The target is the hydrogenase 3 maturation endopeptidase HyCI, from bacteria.

Target sequence: MQAKEEDLGSLNSHAHIPMPADMQFLRGRKVAVIGVGNRMRGDDGVGSVIAERLQGLARGNLLVIDAETVPENYLGVLLDSKPEFVLFIDAVDFGGEAGEWALVPLSVLGDKVPTTHTVSLKLLGQILESNSIECLLLAIQPKQIGFGAPMSEEVASAAERIVQMLVQVFNLTASRPAEISGEVHGDE

Starting binder: MKTLREKARELFAEYRPLYAEKYPDPIGEEEAREFLEFVEQASDATLRSLIVMLRLFIIELRAA

Folding the sequences together gives this model.
Amino acid sequence: MQAKEEDLGSLNSHAHIPMPADMQFLRGRKVAVIGVGNRMRGDDGVGSVIAERLQGLARGNLLVIDAETVPENYLGVLLDSKPEFVLFIDAVDFGGEAGEWALVPLSVLGDKVPTTHTVSLKLLGQILESNSIECLLLAIQPKQIGFGAPMSEEVASAAERIVQMLVQVFNLTASRPAEISGEVHGDE
Amino acid sequence: MKTLREKARELFAEYRPLYAEKYPDPIGEEEAREFLEFVEQASDATLRSLIVMLRLFIIELRAA
Repeated sequence: MQAKEEDLGSLNSHAHIPMPADMQFLRGRKVAVIGVGNRMRGDDGVGSVIAERLQGLARGNLLVIDAETVPENYLGVLLDSKPEFVLFIDAVDFGGEAGEWALVPLSVLGDKVPTTHTVSLKLLGQILESNSIECLLLAIQPKQIGFGAPMSEEVASAAERIVQMLVQVFNLTASRPAEISGEVHGDE
Repeated sequence: MKTLREKARELFAEYRPLYAEKYPDPIGEEEAREFLEFVEQASDATLRSLIVMLRLFIIELRAA
């Protein structure tokens, strides 16, 4: 009667492992964030946009890479950083509502999701995990990805919320006073 | 309209027959019950992850 756990496939083998429920478990861990996307194609640029925003805020131990369409070029940087986790951020058409997003293990990304980004992410994930680096995917459902399209309101809204959440998770607002107080108003 | 639990349950109901078409050992009733109990207790963040994982698995199974 209990012989069927492996029969749920990848879902069953992960159903008993703690899911990354929210991003709070990343607090205090050594993480590299890598955003992937083509800004020339509307919502497909969302991962790159989020990474760029985080790069302006990153402090200390947080590595943030805006990889645009060439995440594979950063494999050496990721391996040399030796993070506990790599968090990939990318638009993925998983058939959800526009702007829907979730954190999943990168390993659940299959071959049938279209684009060369998916193939590159799977390969990078295999290499990184063989080096004891756990890979996560923050997947965002796009609405429009036509060449020249703007980012949709739904995806832009999701991106803003994700940035705010990652700022909180990585405690980026806690590093502070030198860049704000001393120089803006001339008091020293 | 639909809650995250309703979405997860609906997607799992879609997944089971597709899984059975692809693999010789179907998802049994006890495994399904355990999964659905997990869905009832899961946080919203976990439900979002389950939903996206189920959607991705269904894409793979339908394309096969």

Every structure here is modelled and every verdict on binding comes from a computed prediction of the interface, not from a measurement, so whether any of these designs really binds is unknown.

## Design 1: F12M

The template, meaning the best design so far, is the starting binder. In helix 1, methionine replaces phenylalanine at position 12. The modelled interaction is essentially unchanged, and the template stays. Neither side chain makes a steady contact with the target, which probably explains the small effect. The one difference lies elsewhere: the binder's Y19 no longer packs against the target's L8.

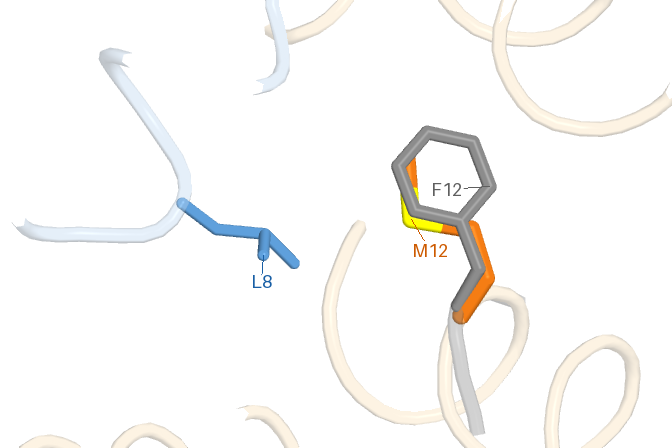
The F12M replacement, with the old side chain in gray, the new one in orange and the target's L8 in blue. In every panel, a dashed line is a polar contact in that particular model; the text counts only contacts that most of the models share.

## Design 2: F57M/E60R

Two replacements fall in helix 3: F57 becomes methionine and E60 becomes arginine. The design underperforms the template in silico by a wide margin and is dropped. In the template, F57 packs on the target's L11 and V108, while E60 lies against G110 and K112 and its side chain hydrogen-bonds to the backbone of D111 and K112. The variant's pose is too uncertain to read contacts from. Putting a positive charge beside K112 could plausibly hurt, but the pair does not show which change matters.

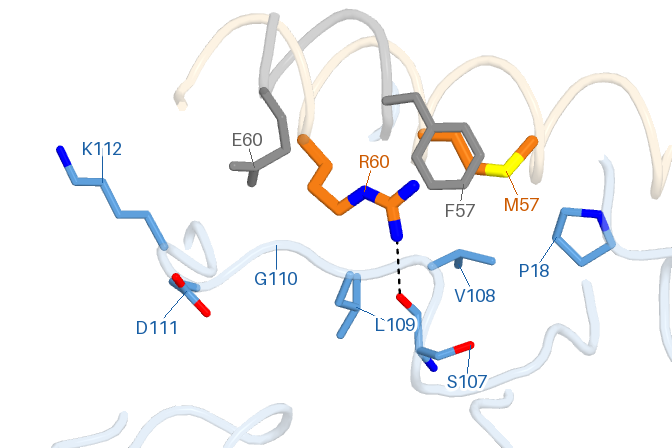
The F57M/E60R replacements near the target's V108, G110, D111 and K112.

## Design 3: T46L

Leucine replaces threonine at position 46, near the start of helix 3. The predicted interaction neither gains nor loses appreciably, so the template stands. T46 packs on the target's M19, and so does L46. The larger nonpolar side chain picks up no additional partner, which fits the flat result. Y19 again loses its contact with L8.

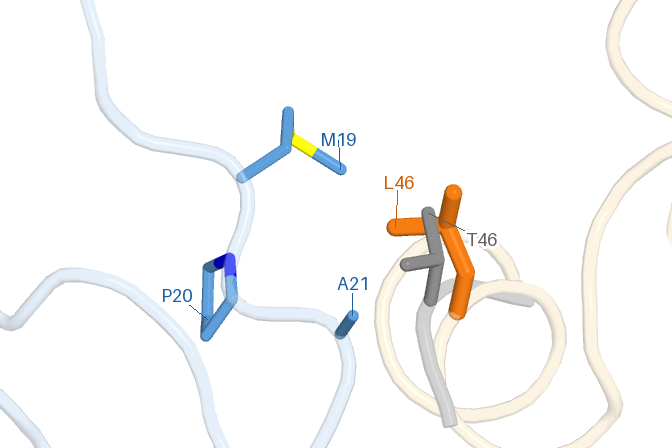
The T46L replacement beside the target's M19, P20 and A21.

## Design 4: Y19R/E60D

Arginine replaces Y19 in helix 1, and aspartate replaces E60 in helix 3. In silico this design comes out level with the template, which is kept. Y19 had packed on the target's L8 and G9 and hydrogen-bonded to the backbone of G9; R19 holds nothing steadily. D60 still packs on G110 and K112 and still bonds to the backbone of D111, though not that of K112. The whole pose shifts, and the binder's R55 loses its salt bridge with E100. Keeping the negative charge at 60 may help the design hold level, but the contacts do not explain how the other losses are offset.

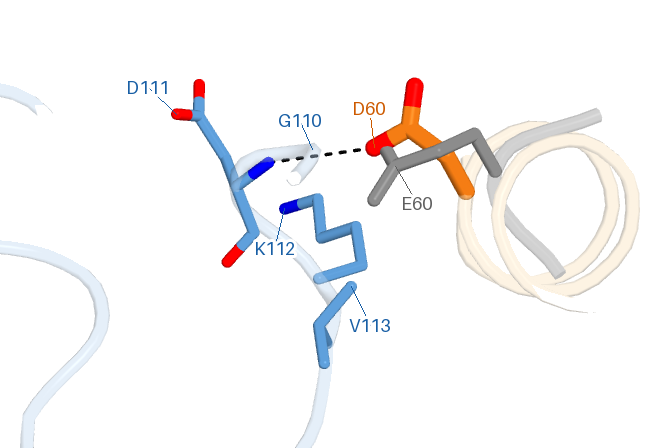
The E60D replacement from this pair, near the target's G110, D111, K112 and V113.

## Design 5: E60G

Glycine replaces E60, this time alone. The modelled interaction gets weaker, and the template is retained. Glycine has no side chain with which to keep the hydrogen bonds to the backbone of D111 and K112, and only a marginal touch on K112 remains. That loss is the likely reason. Y19 also lets go of L8, and R55 of G96.

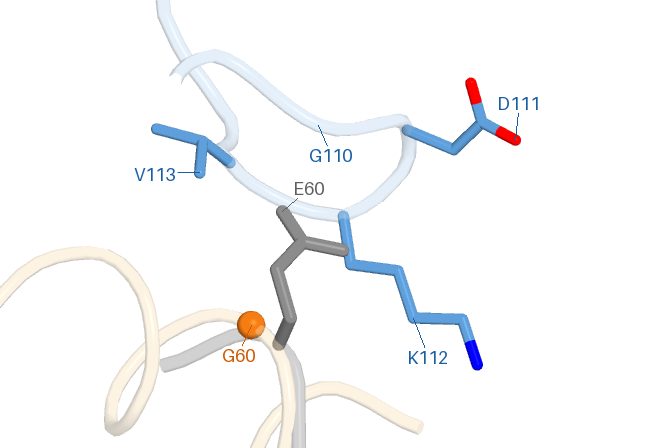
The E60G replacement near the target's G110, D111, K112 and V113.

## Design 6: Y15M

Methionine replaces tyrosine at position 15 in helix 1. The predicted interaction becomes far weaker, and the template does not change. Y15 packs on the target's L11; with methionine, the model no longer settles on a trustworthy pose. Since methionine is also largely nonpolar, greasiness alone does not seem to be enough here, and the aromatic ring may be what matters.

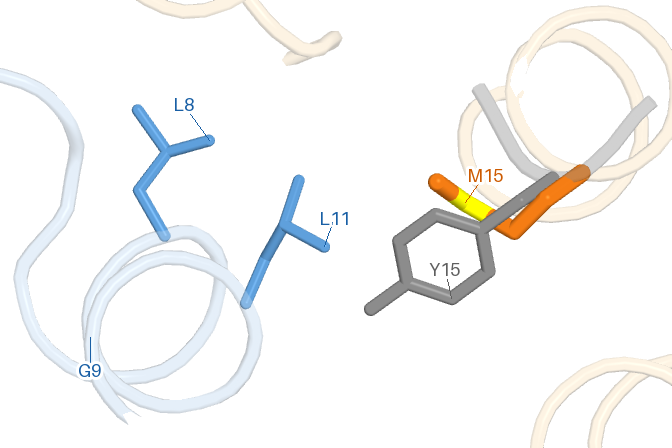
The Y15M replacement near the target's L8, G9 and L11.

## Design 7: M53N

Asparagine replaces methionine at position 53, in the middle of helix 3. This design falls far behind the template in silico and is set aside. M53 packs on the target's M19, V104 and V108, a nonpolar cluster. Asparagine is polar and a poor match for such surroundings, which probably accounts for the loss, although the variant's uncertain pose leaves no new contacts to inspect.

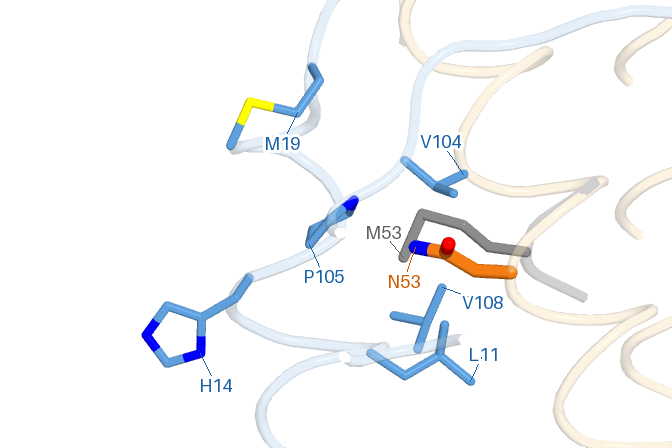
The M53N replacement near the target's M19, V104, P105 and V108.

## Design 8: F38A/R48Q

Alanine replaces F38 in helix 2, and glutamine replaces R48 in helix 3. The pair outperforms the template in silico, so it becomes the new template. F38 had only grazed the target's A15, and A38 has no steady contact. R48 had brushed W101 and A102, whereas Q48 packs on E100 and A102 and its side chain hydrogen-bonds to E100 and to the backbone of W101. Those new polar contacts are a plausible source of the gain, but the two changes arrive together. There is a cost too: R55 loses its salt bridge with E100.

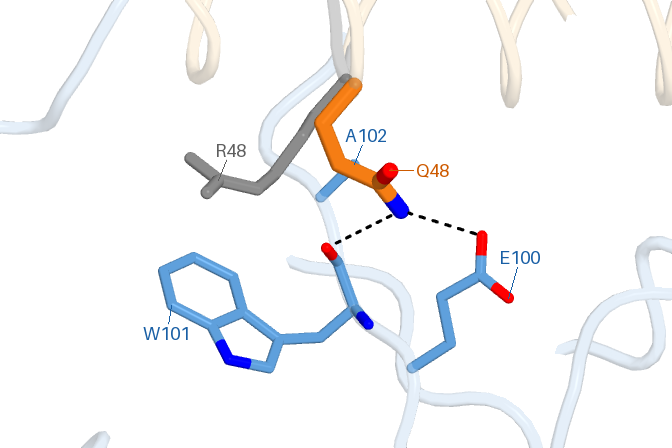
The R48Q replacement from this pair, near the target's E100, W101 and A102.

## Design 9: S43L/A63V

On the new template, leucine replaces S43 in the loop before helix 3, and valine replaces A63 near the binder's C-terminal end. The modelled interaction holds steady, and the template is kept. S43 had barely met the target's A21, and L43 finds no steady partner. A63 had packed on K112, a contact V63 does not keep. Both sites had little to lose, which may be why so little changes.

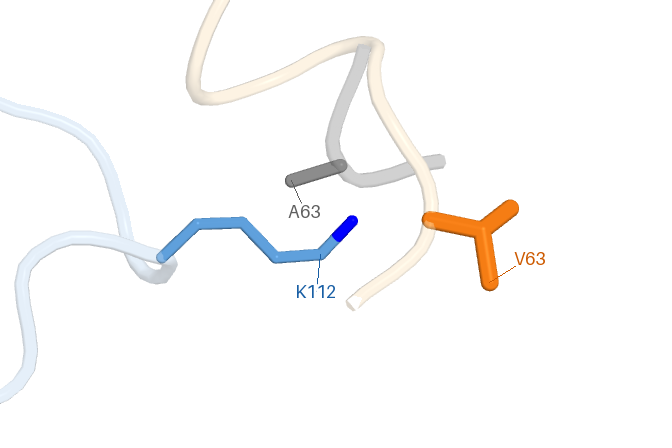
The A63V replacement from this pair, near the target's K112.

## Design 10: F35T/V52I

Threonine replaces F35 in helix 2, and isoleucine replaces V52 in helix 3. The pair underperforms the template in silico and is not carried forward. F35 had packed on the target's L11; T35 instead hydrogen-bonds to S10, at both its side chain and its backbone. I52 keeps V52's contacts with F94, A102 and V104 and adds W101. Suspicion therefore falls on the lost aromatic packing at L11, but neither change is tested alone.

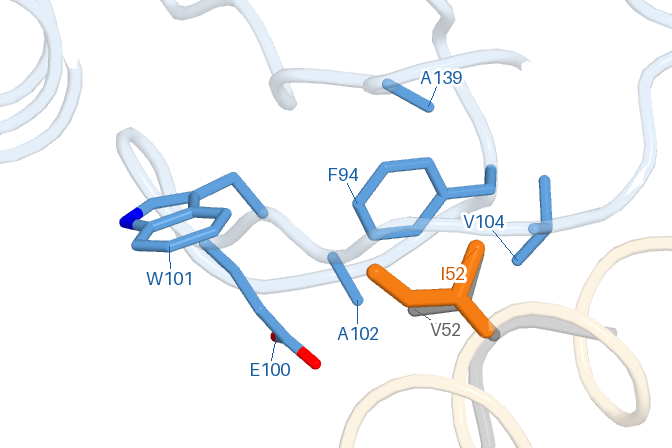
The V52I replacement from this pair, near the target's F94, W101, A102 and V104.

## Design 11: Y19K/A32V

Lysine replaces Y19 in helix 1, and valine replaces A32 in helix 2. The predicted interaction gets stronger, and this design becomes the template. The contacts say little about why. In the previous template Y19 no longer held the target steadily, and K19 only skims N12. Position 32 touches nothing before or after. The one visible gain is indirect: F12 now packs on the target's L11. Credit cannot be divided between the two.

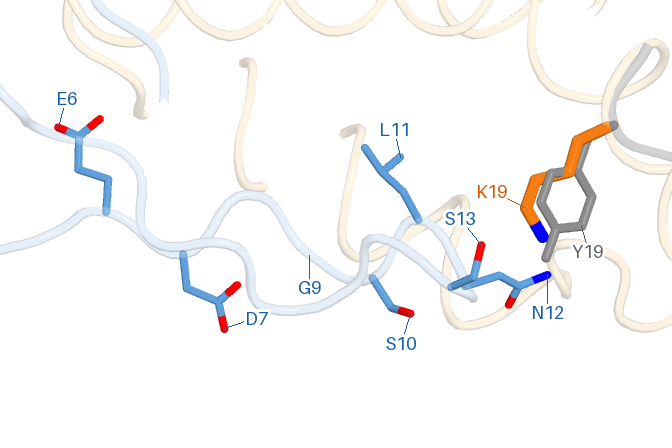
The Y19K replacement from this pair, near the target's E6, D7, L11 and N12.

## Design 12: A38F/Q48R

Both residues revert to those of the starting binder: phenylalanine at 38 and arginine at 48. The design ranks below the template in silico and is dropped. F38 now packs on the target's E6 and L8, and R55 regains its salt bridge with E100. Even so, R48 gives up Q48's hydrogen bonds to E100 and the backbone of W101, and only brushes W101 and A102. Losing those bonds may outweigh the gains, though the pair still moves as one.

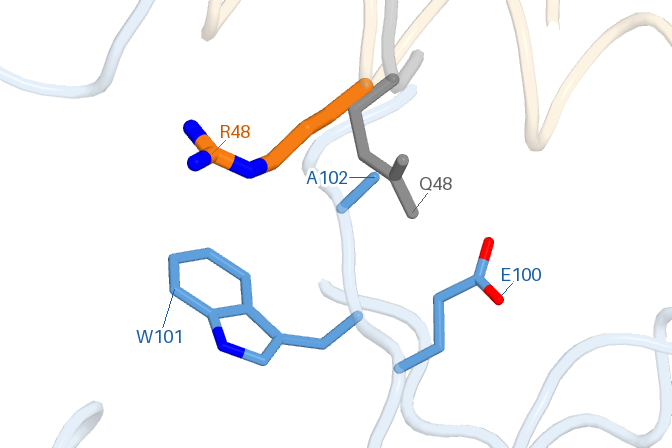
The Q48R replacement from this pair, near the target's E100, W101 and A102.

## Design 13: L50D/R55I

Two helix 3 residues change: L50 to aspartate and R55 to isoleucine. The modelled interaction weakens drastically, and the template stays in place. L50 had only a light touch on the target's M19. R55 had packed on F94 and G95, with its side chain hydrogen-bonded to the backbone of G95. Isoleucine cannot form that bond, and aspartate puts a charge near a nonpolar residue; either could contribute. The variant's pose is too doubtful to say more.

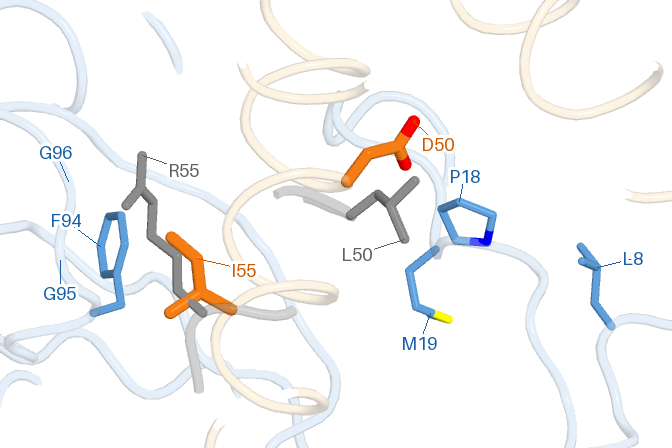
The L50D/R55I replacements near the target's M19, F94, G95 and G96.

## Design 14: P26A/L54K

Alanine replaces P26 in a loop, and lysine replaces L54 in helix 3. This design underperforms the template heavily in silico and goes no further. P26 has no steady contact in either version, and L54 had only lightly met the target's L11, a touch that K54 does not turn into anything firm. The pose shifts, F12 loses L11 and M53 gains P105. A charged lysine suits a leucine neighbor poorly, but the direct contacts are too slight to explain so large a drop.

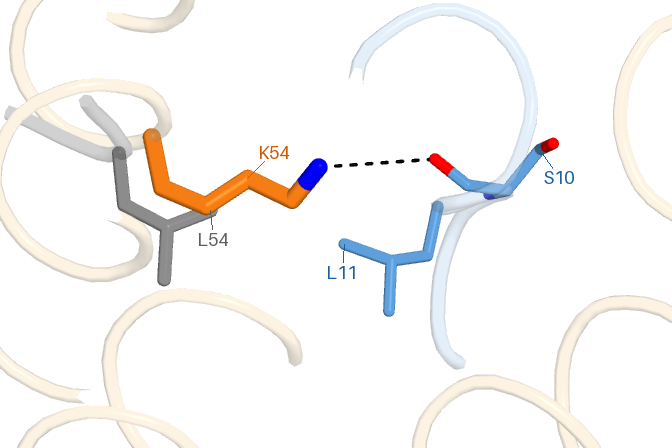
The L54K replacement from this pair, near the target's S10 and L11.

## Design 15: D25S/V52N

Serine replaces D25 in a loop, and asparagine replaces V52 in helix 3. The predicted interaction is far weaker, and the template remains. D25 had scarcely reached the target's N12, while V52 had packed on F94, A102 and V104. Placing a polar side chain in that mostly nonpolar patch is the likelier problem, though the pair does not prove it and the new pose cannot be trusted.

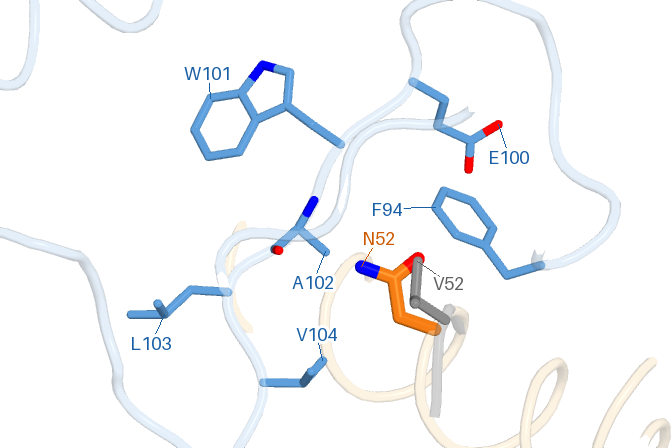
The V52N replacement from this pair, laid onto the earlier design's pose near the target's F94, A102 and V104.

## Design 16: M53K/E60K

Lysine replaces both M53 and E60 in helix 3. In silico the design drops far below the template, which is retained. M53 had packed on the target's I17, M19, V104 and V108, and a charged side chain is ill suited to that nonpolar setting. E60 sits close to D111, a residue of like charge, yet reversing its charge brings no visible rescue. With no dependable pose, the two effects cannot be separated.

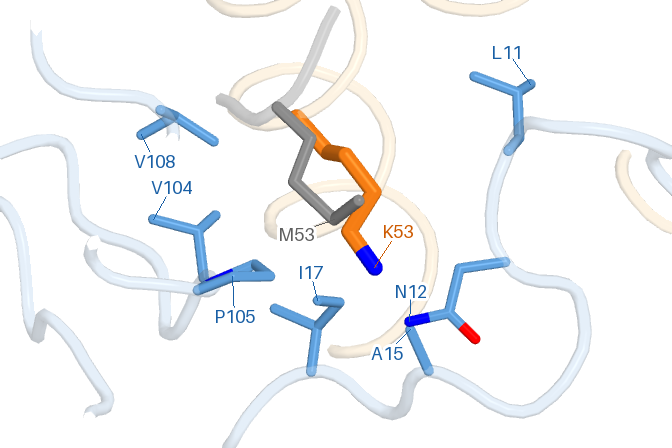
The M53K replacement from this pair, near the target's I17, V104, P105 and V108.

## Design 17: E60D

Aspartate replaces E60 alone. The modelled interaction stays about where it was, and the template is unchanged. D60 still packs on the target's G110 and K112, and its side chain hydrogen-bonds to the backbone of both D111 and K112. The shorter acid preserves the charge and the main contacts, which probably explains the tie.

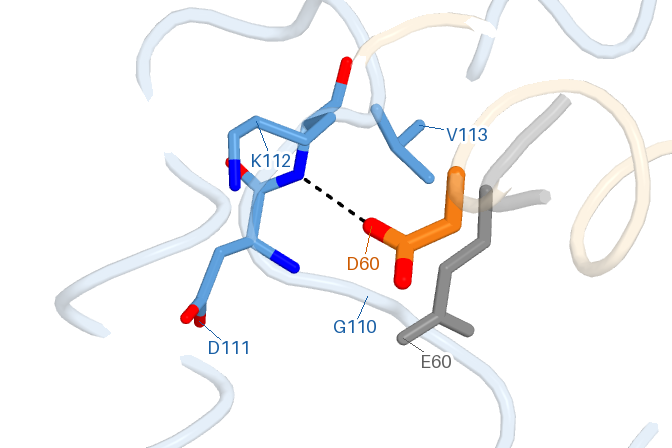
The E60D replacement near the target's G110, D111, K112 and V113.

## Design 18: A45F

Phenylalanine replaces alanine at position 45, near the start of helix 3. The design outperforms the template in silico and takes its place. A45 had packed only on the target's A21 and D22. F45 keeps both and adds P20, M23, W101 and L103, while the nearby S43 gains a side-chain hydrogen bond to the backbone of A21. The larger nonpolar surface is the likely source of the gain, and here no second replacement shares the credit.

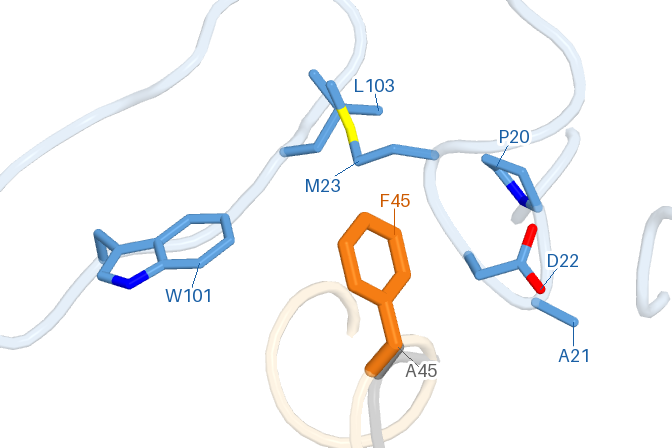
The A45F replacement near the target's P20, A21, D22, M23, W101 and L103.

This is the best design overall, predicted to interact far more strongly than the starting binder. It carries Y19K, A32V, F38A, A45F and R48Q.

Final binder: MKTLREKARELFAEYRPLKAEKYPDPIGEEEVREFLEAVEQASDFTLQSLIVMLRLFIIELRAA

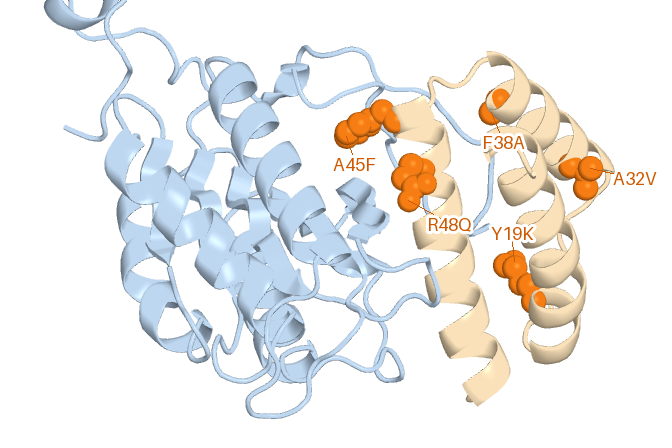
The whole final complex, with the target in pale blue, the binder in pale orange and the side chains that differ from the start as orange spheres.

## What this target wants from a binder

The predictions favor a helix 3 that carries most of the interface, with helices 1 and 2 closing around the target's L11.

At the center of helix 3, position 53 wants a nonpolar side chain against I17, M19, V104 and V108: asparagine alone is costly, and lysine fails in company. Position 52, facing F94, A102 and V104, also appears to want a nonpolar residue, though its changes were never tested alone. Near the start of the helix, position 45 rewards a large aromatic that can spread over P20, A21, D22, M23, W101 and L103.

At the other end, position 60 favors an acid. Aspartate serves about as well as glutamate, glycine is worse, and both designs with a positive charge there do badly, each alongside another change. R55 looks worth keeping for its hold on F94 and G95, with the same caution about paired changes.

Around L11, position 15 favors tyrosine over methionine, and F35 is probably worth keeping. Glutamine at 48 with alanine at 38 is predicted to beat arginine with phenylalanine in both directions tested, but the share of each is unknown. The benefit of K19 with V32 is likewise joint and unexplained.

Positions 12 and 46 tolerate the single replacements tried, so they offer room but little predicted gain. Above all, the predictions advise against placing polar or charged side chains in the nonpolar middle of helix 3, and favor filling space where a small residue leaves target surface uncovered.